# Tuning a nanobody against GroES

GroES is the bacterial co-chaperonin that forms the lid of the GroEL folding chamber.

Target sequence: MSFKPLHDRIAIKPIENEEKTKGGIIIPDTAKEKPMQGEIVAVGNGVLNKNGEIYPLELKVGDKVLYGKWAGTEIEIKGEKLIVMKESDVFGIIN

The site spans several strands and nearby loops of GroES. It offers hydrophobic side chains, including F3, V41, A42, V61, I77 and L82, among charged ones such as K13, E39, K60, K64, K78 and E80.

Our binder is a 113-residue nanobody, numbered sequentially along the chain rather than by an antibody scheme.

Starting binder: DVQLQASGGGSVQAGGSLRLSCVASQNIDIFFLMGWYRQVPGSQRERVALITIAGIDYAGSVEGRFTISRDNAKNSIYLQMNNLKPEDSAVYYCRALNSGDYWGQGTQVTVSS

Co-folded model of the target and the binder:
């Protein structure tokens, strides 16, 4: 099964947040507010401008990103969970 | 658990060609992404060529010179590297990604001027 995000959409594979389990149980309210991490596994071709030209995404396959816990829509590809969202829903790229 | 075995590296003069192979211990249809990264000592690994759920993705520096392919029957992917440049010298790593994140041991490519 293949999946190509349309326009300015991306597909993200979530990465487990290490802060959840270090040294024991962390206060749930603090963990609830932390942004999520993920790796981009697919990107759309970009957004049409008013001249009909494609303005490509800044995000690339392989980028590690931060995003909000409730951002995007969950899909299942090859038995695994991915999240689809717009580029604008991503907070930033982690180096 | 998935194991990846990379091979095909070596030394060539600039303008030459090499073909890398990566064999997985199981069916490669299960991965979102499978392909090649490279690393020069002291730098981070960089994307080279990936087969993704959305198609093939090349780094700009290798597009037109490198070709990634797959053979599902052999659980393998390949990287055909043409018109090699000294800047392509690196250790090349095979990666496969689904819920797990799997890396091969790497194969050295050295391109002399």
């Amino acid at each position: 099964m293949s999946f190509k995000p349309l326009h300015d959409r991306i597909a993200i594979k979530p990465i487990e947040n290490e802060e959840k389990t270090k040294g024991g149980i962390i206060i749930p309210d603090t963990a609830k507010e932390k942004p999520m991490q993920g790796e981009i596994v697919a990107v759309g071709n970009g957004v049409l401008n008013k001249n009909g030209e494609i303005y490509p995404l800044e995000l690339k396959v392989g980028d590690k990103v931060l995003y909000g816990k409730w951002a995007g829509t969950e899909i299942e590809i090859k038995g695994e969970k991915l999240i689809v969202m717009k580029e604008s829903d991503v907070f930033g790229i982690i180096n | 658990d998935v194991q990846l075995q990379a091979s095909g590296g070596g030394s060539v003069q600039a303008g030459g060609s090499l073909r890398l192979s990566c064999v997985a211990s199981q069916n490669i249809d299960i991965f979102f992404l499978m392909g090649w990264y490279r690393q020069v000592p002291g730098s981070q690994r960089e994307r080279v060529a990936l087969i993704t759920i959305a198609g093939i993705d090349y780094a700009g520096s290798v597009e037109g010179r490198f070709t990634i392919s797959r053979d599902n029957a052999k659980n393998s992917i390949y990287l055909q590297m043409n018109n090699l440049k000294p800047e392509d010298s690196a250790v090349y790593y095979c990666r496969a990604l689904n819920s797990g994140d799997y890396w091969g041991q790497g194969t050295q490519v050295t391109v002399s001027s």

At the outset, the binder's F32 in CDR1 rests against the target's K13, I77, K78, E80 and L82. In CDR2, I53 makes a backbone hydrogen bond with target F3, and in CDR3, R95 forms a salt bridge with target E39.

Nothing here was measured: every structure and outcome comes from a prediction model. Each variant is built from, and compared with, the best design so far, called the parent. Substitutions always refer to the binder.

## 1. F32Y/A54L

With F32Y/A54L, the binder is predicted to grip the target better. In CDR2, A54 touched only the target's K4, whereas leucine reaches F3, V41, A42, I77 and L82, a greasy patch that plausibly suits a larger hydrophobic side chain. Y32 keeps target K13 and trades its other partners for V41.

The pose shifts too. The binder loses the backbone hydrogen bonds from D29 to target K78 and from I53 to target F3. Its T52 gains a hydrogen bond to the target's V41 backbone, and its R47 settles beside the like-charged target K60. Neither substitution can take sole credit, and both carry forward.

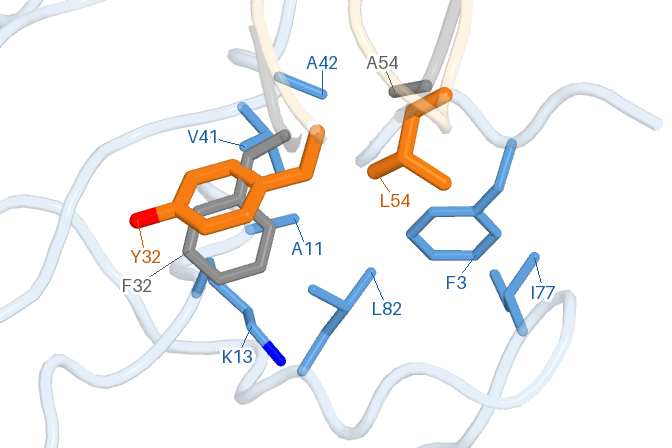
F32Y/A54L near target F3, K13, V41, I77 and L82, with the old binder overlaid on the new pose, old side chains gray, new ones orange and target residues blue. Dashes in these pictures mark polar contacts in a single prediction; only those that persist from model to model count as bonds in the text.

## 2. R95M/D101S

For the R95M/D101S variant, predicted binding strength shrinks sharply. The model cannot place it reliably on the target. In the parent's CDR3, R95 pairs with the target's E39 and hydrogen-bonds to its G62 backbone, while D101 only grazes its K64. Methionine can replace neither of arginine's interactions, making it the likelier culprit.

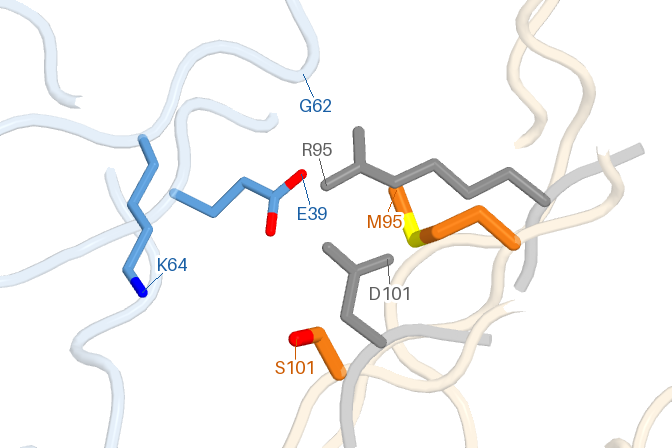
R95M/D101S with target E39, G62 and K64.

## 3. Y32H/I53T

At a glance, Y32H/I53T seems to hurt predicted binding badly. Histidine keeps the target's K13 but loses V41. Threonine gives up isoleucine's contacts with target E80 and L82 and just brushes K78. Both side chains are smaller and more polar than before, so lost nonpolar contact is a reasonable explanation.

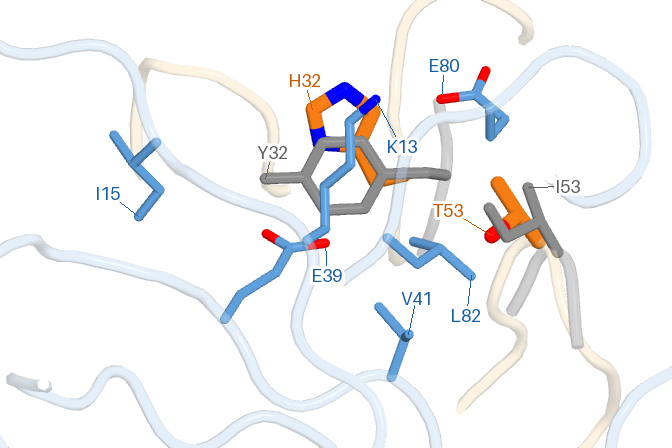
Y32H/I53T with target K13, V41, E80 and L82.

## 4. I53F/L54W

What I53F/L54W does is greatly reduce predicted binding. No dependable binding mode emerges. The parent's I53 lies against target E80 and L82, and its L54 covers the patch around target F3 and V41. Both replacements are hydrophobic, so the trouble may be shape: neighboring aromatic rings need much more room.

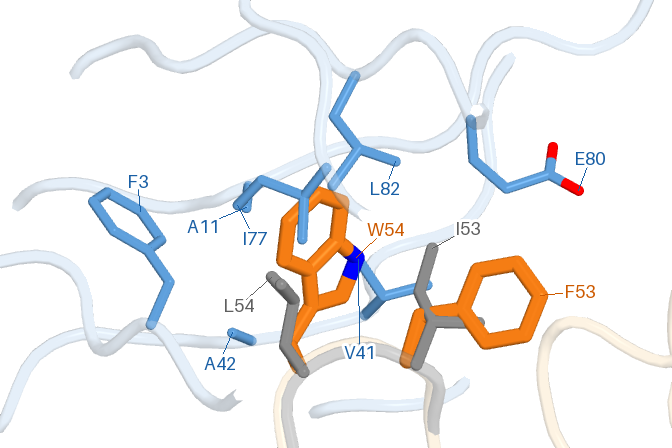
I53F/L54W overlaid on the parent's pose, with target F3, V41, I77, E80 and L82.

## 5. Y32E/L97N

Predicted binding by the Y32E/L97N variant trails far behind the parent's. Its position on GroES is uncertain. Glutamate removes the ring that lay against target K13 and V41, and could put a negative charge near target E39. In CDR3, asparagine replaces a leucine that touched E39. Either could be responsible.

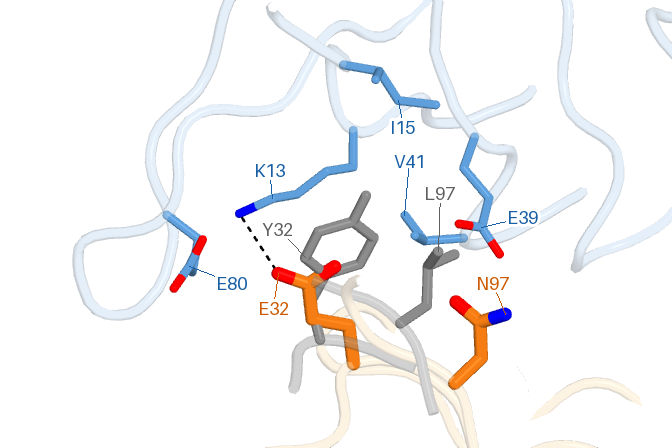
Y32E/L97N with target K13, E39, V41 and E80.

## 6. L50F/L97Y

With L50F/L97Y, the binder is expected to grip the target much worse. The model finds no convincing arrangement. In the parent, L50 of CDR2 meets the target's V61 and L97 meets its E39. Rigid rings may be too bulky for one or both spots.

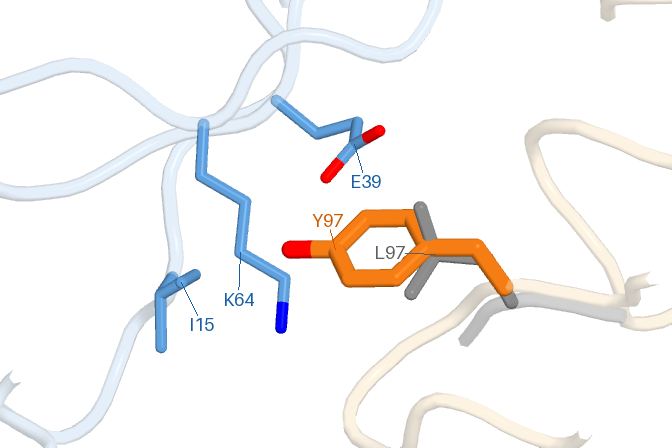
L97Y with target I15, E39 and K64.

## 7. D57S/D101Y

For the D57S/D101Y variant, computed binding strength drops steeply. Again, the complex cannot be modelled with confidence. Serine shortens a CDR2 residue that touched target V61, and tyrosine adds a large ring near target K64. Both remove a negative charge, but the parent's modest contacts here do not explain so big a loss.

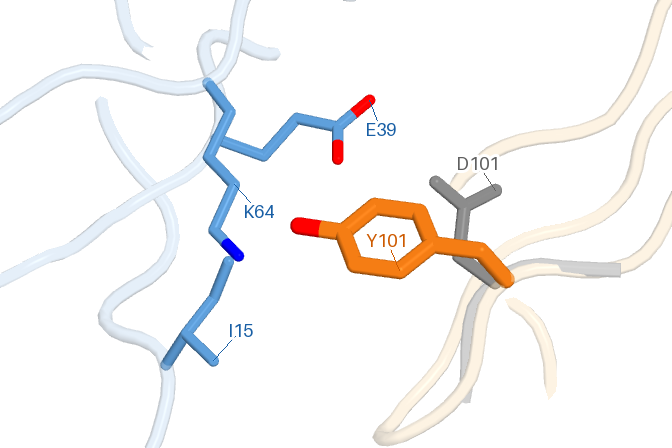
D101Y with target I15, E39 and K64.

## 8. D57E/D101G

The short version on D57E/D101G: it seems very damaging to predicted binding. No trustworthy placement appears. Glutamate preserves the charge beside target V61 but lengthens the side chain, while glycine removes the side chain near target K64 and may loosen CDR3. The contacts do not reveal which matters.

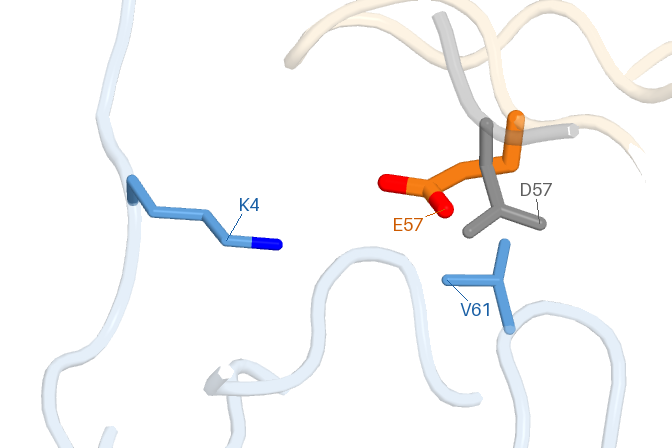
D57E with target K4 and V61.

## 9. L97S/D101T

L97S/D101T, put simply, boosts predicted binding. Leucine merely leaned against the target's E39, but serine hydrogen-bonds to it. Threonine turns a glancing contact with target K64 into a hydrogen bond, and the binder's Y32 now bonds to E39 as well. Small hydroxyl-bearing side chains appear to suit this charged part of the site, perhaps by supplying partners without crowding. The pair joins the parent.

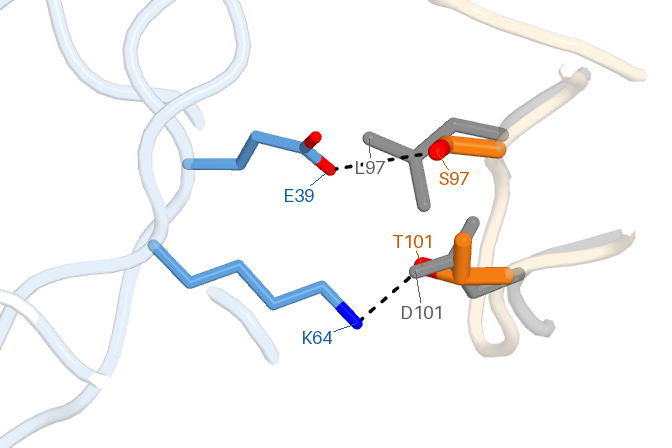
L97S/D101T with target E39 and K64.

## 10. L33Y/D57L

Modelled binding by the L33Y/D57L variant falls well short of the parent's. The prediction settles on no reliable pose. L33 in CDR1 lies against target E39, where a tyrosine could crowd the hydrogen bonds around that glutamate. Leucine at 57 looks a natural match for target V61, yet any benefit is invisible in this pairing.

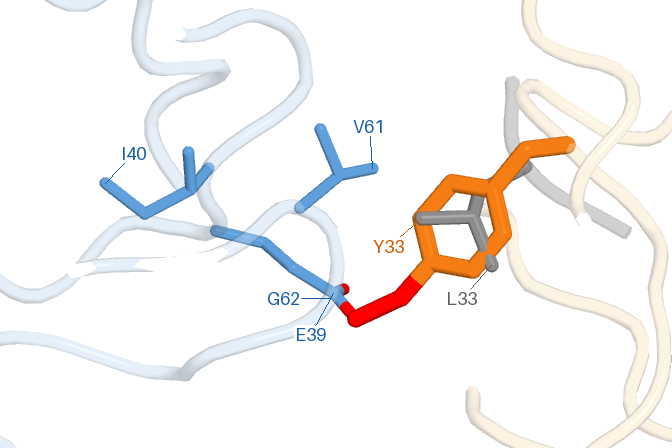
L33Y with target E39, I40, V61 and G62.

## 11. Y32K/L50M

With Y32K/L50M, the binder's predicted grip is weaker. Lysine forms a salt bridge with target E80, but abandons tyrosine's contacts with K13, E39 and V41, including the hydrogen bond. Methionine touches target V61 just as leucine did. The likelier reading is that the new charge pair does not repay the loss of the ring.

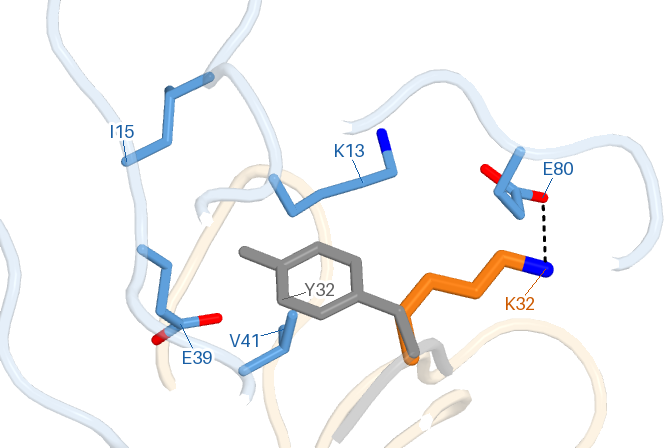
Y32K with target K13, E39, V41 and E80.

## 12. S97R/S99D

For the S97R/S99D variant, predicted binding strength declines. Arginine replaces serine's hydrogen bond to target E39 with a salt bridge, but the binder's T101 loses its bond to target K64. Position 99 has no stable target partner before or after. The long arginine may disturb how CDR3 sits, though the aspartate could contribute.

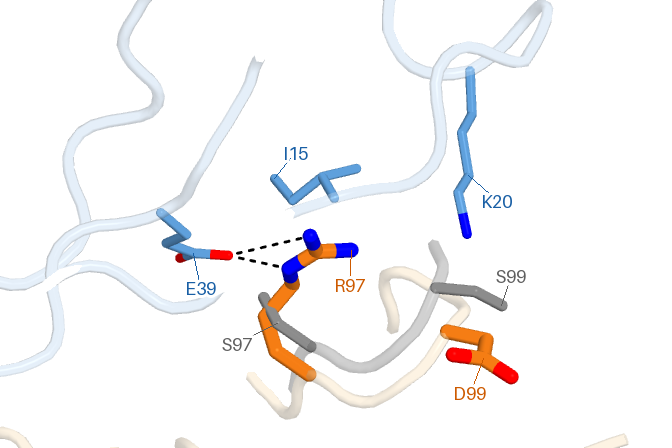
S97R/S99D with target I15, K20 and E39.

## 13. Y32G/I53V

In brief, Y32G/I53V seems to hurt predicted binding. Glycine keeps none of tyrosine's contacts with target K13, E39 and V41. Valine still meets target E80 and L82, but the backbone hydrogen bond that I53 makes to target K78 in this parent is gone. The missing ring is probably the larger cost.

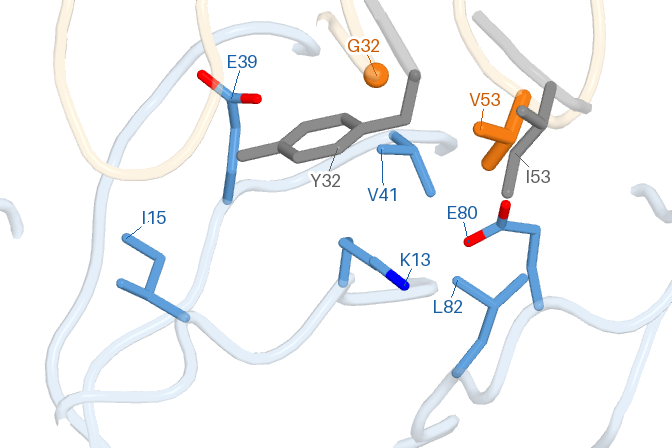
Y32G/I53V with target K13, E39, V41, E80 and L82.

## 14. Y32R/L54G

The effect of Y32R/L54G is to cut predicted binding drastically. The model is unsure where the binder belongs. Glycine leaves nothing to cover the target's F3, V41, A42, I77 and L82, and arginine puts a positive charge where tyrosine lay against target K13. Both plausibly do harm.

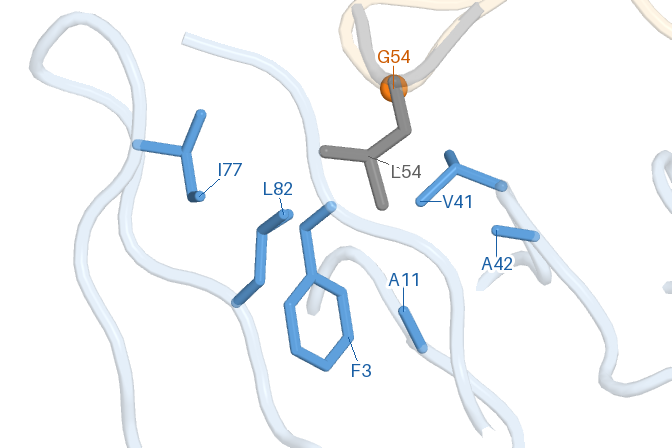
L54G overlaid on the parent's pose, with target F3, V41, A42, I77 and L82.

## 15. L50M/R95K

Predicted binding by the L50M/R95K variant surpasses the parent's. Lysine keeps the salt bridge to target E39 and the hydrogen bond to the G62 backbone. It loses arginine's snug contact with G62, but also its closeness to the positive target K64, which may relieve repulsion. Methionine maintains the contact with target V61. It also appeared in the less successful variant 11, and its own effect is unresolved. Both substitutions are kept.

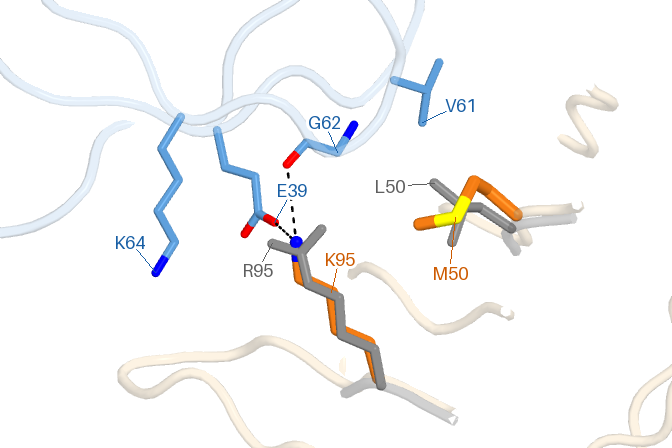
L50M/R95K with target E39, V61, G62 and K64.

## 16. Y32R/L54G

With Y32R/L54G, now on the updated parent, the predicted grip is far weaker. As before, there is no credible placement. M50 and K95 apparently cannot make up for removing both the tyrosine beside target E39 and the leucine on the hydrophobic patch.

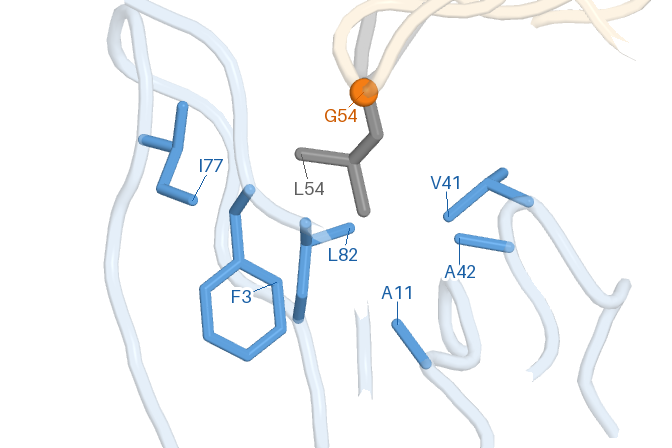
L54G overlaid on the parent's pose, with target F3, A11, V41, I77 and L82.

## 17. I53N/T101D

For the I53N/T101D variant, expected binding strength falls. Asparagine hydrogen-bonds to target E80, but loses isoleucine's contact with L82 and its backbone bond to K78. Aspartate, the original residue at 101, swaps threonine's hydrogen bond to target K64 for a salt bridge, yet also sits near the negative E39. A neutral side chain may be the better compromise between these opposite charges.

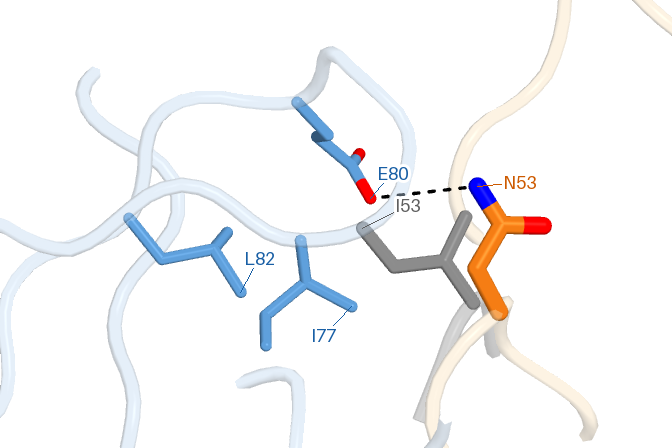
I53N with target I77, E80 and L82.

## 18. L54I/D57Y

On a quick look, L54I/D57Y seems to weaken predicted binding. Isoleucine keeps target F3, A42 and L82 but loses V41 and I77, suggesting that even the position of a branch matters here. Tyrosine adds target A42 and V43 to the existing V61 contact. The binder's framework R47 also escapes its like-charge pairing with target K60, bonding to the V61 backbone and forming a salt bridge with D63. These gains evidently fall short.

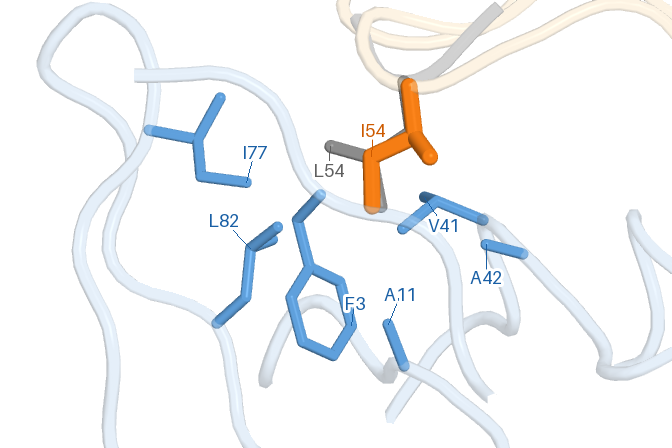
L54I with target F3, V41, A42, I77 and L82.

## 19. D57N/S97N

What D57N/S97N does is reduce predicted binding severely. Yet N57 still touches target V61, and N97 still hydrogen-bonds to target E39 while lying more closely against it. Lost charge at 57 or extra bulk at 97 might matter, but the contacts do not account for the drop.

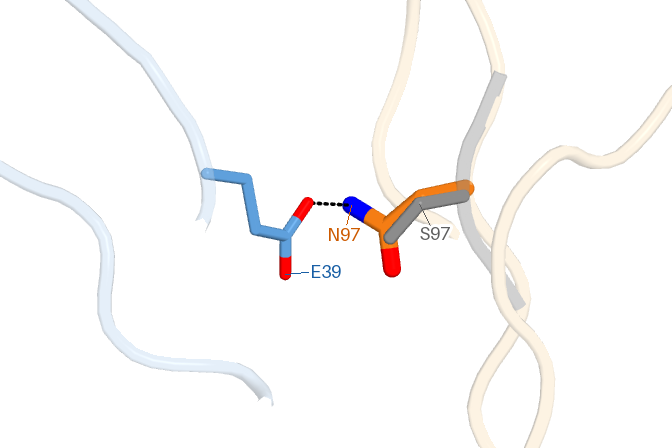
S97N with target E39.

## What this target wants

The best design overall is variant 15, carrying F32Y/L50M/A54L/R95K/L97S/D101T. Its modelled interface is confident, and it is predicted to bind far better than the starting nanobody.

Final binder: DVQLQASGGGSVQAGGSLRLSCVASQNIDIFYLMGWYRQVPGSQRERVAMITILGIDYAGSVEGRFTISRDNAKNSIYLQMNNLKPEDSAVYYCKASNSGTYWGQGTQVTVSS

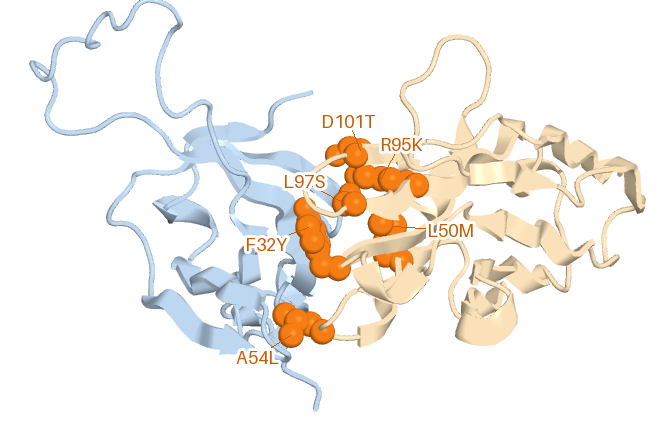
The final complex, with GroES pale blue, the binder pale orange and side chains that differ from the start as orange spheres.

Because substitutions came in pairs, preferences at single positions are inferences. The predictions favor medium-sized aliphatic residues in CDR2: leucine at binder position 54 over the target's F3, V41, A42, I77 and L82, isoleucine at 53 against E80 and L82, and methionine or leucine at 50 against V61. The binder's T52 secures this region through the target's V41 backbone.

Around the target's E39, they favor well-fitted polar partners. Tyrosine at binder position 32 offers a hydrogen bond and a ring that lies against target K13 and V41, with the binder's L33 alongside. Position 95 wants a positive charge, preferably lysine, that also reaches the target's G62 backbone. Small, neutral hydroxyl side chains suit 97 and 101, with serine facing E39 and threonine facing K64.

The predictions argue against aromatic bulk at binder positions 33, 50, 53, 54, 97 and 101, against polar residues at 53, and against giving up Y32 or L54. Every variant that replaced D57 also fared worse, for unclear reasons. Finally, they do not favor salt bridges at any price: those introduced at 32, 97 and 101 all came with other contacts lost and weaker predicted binding.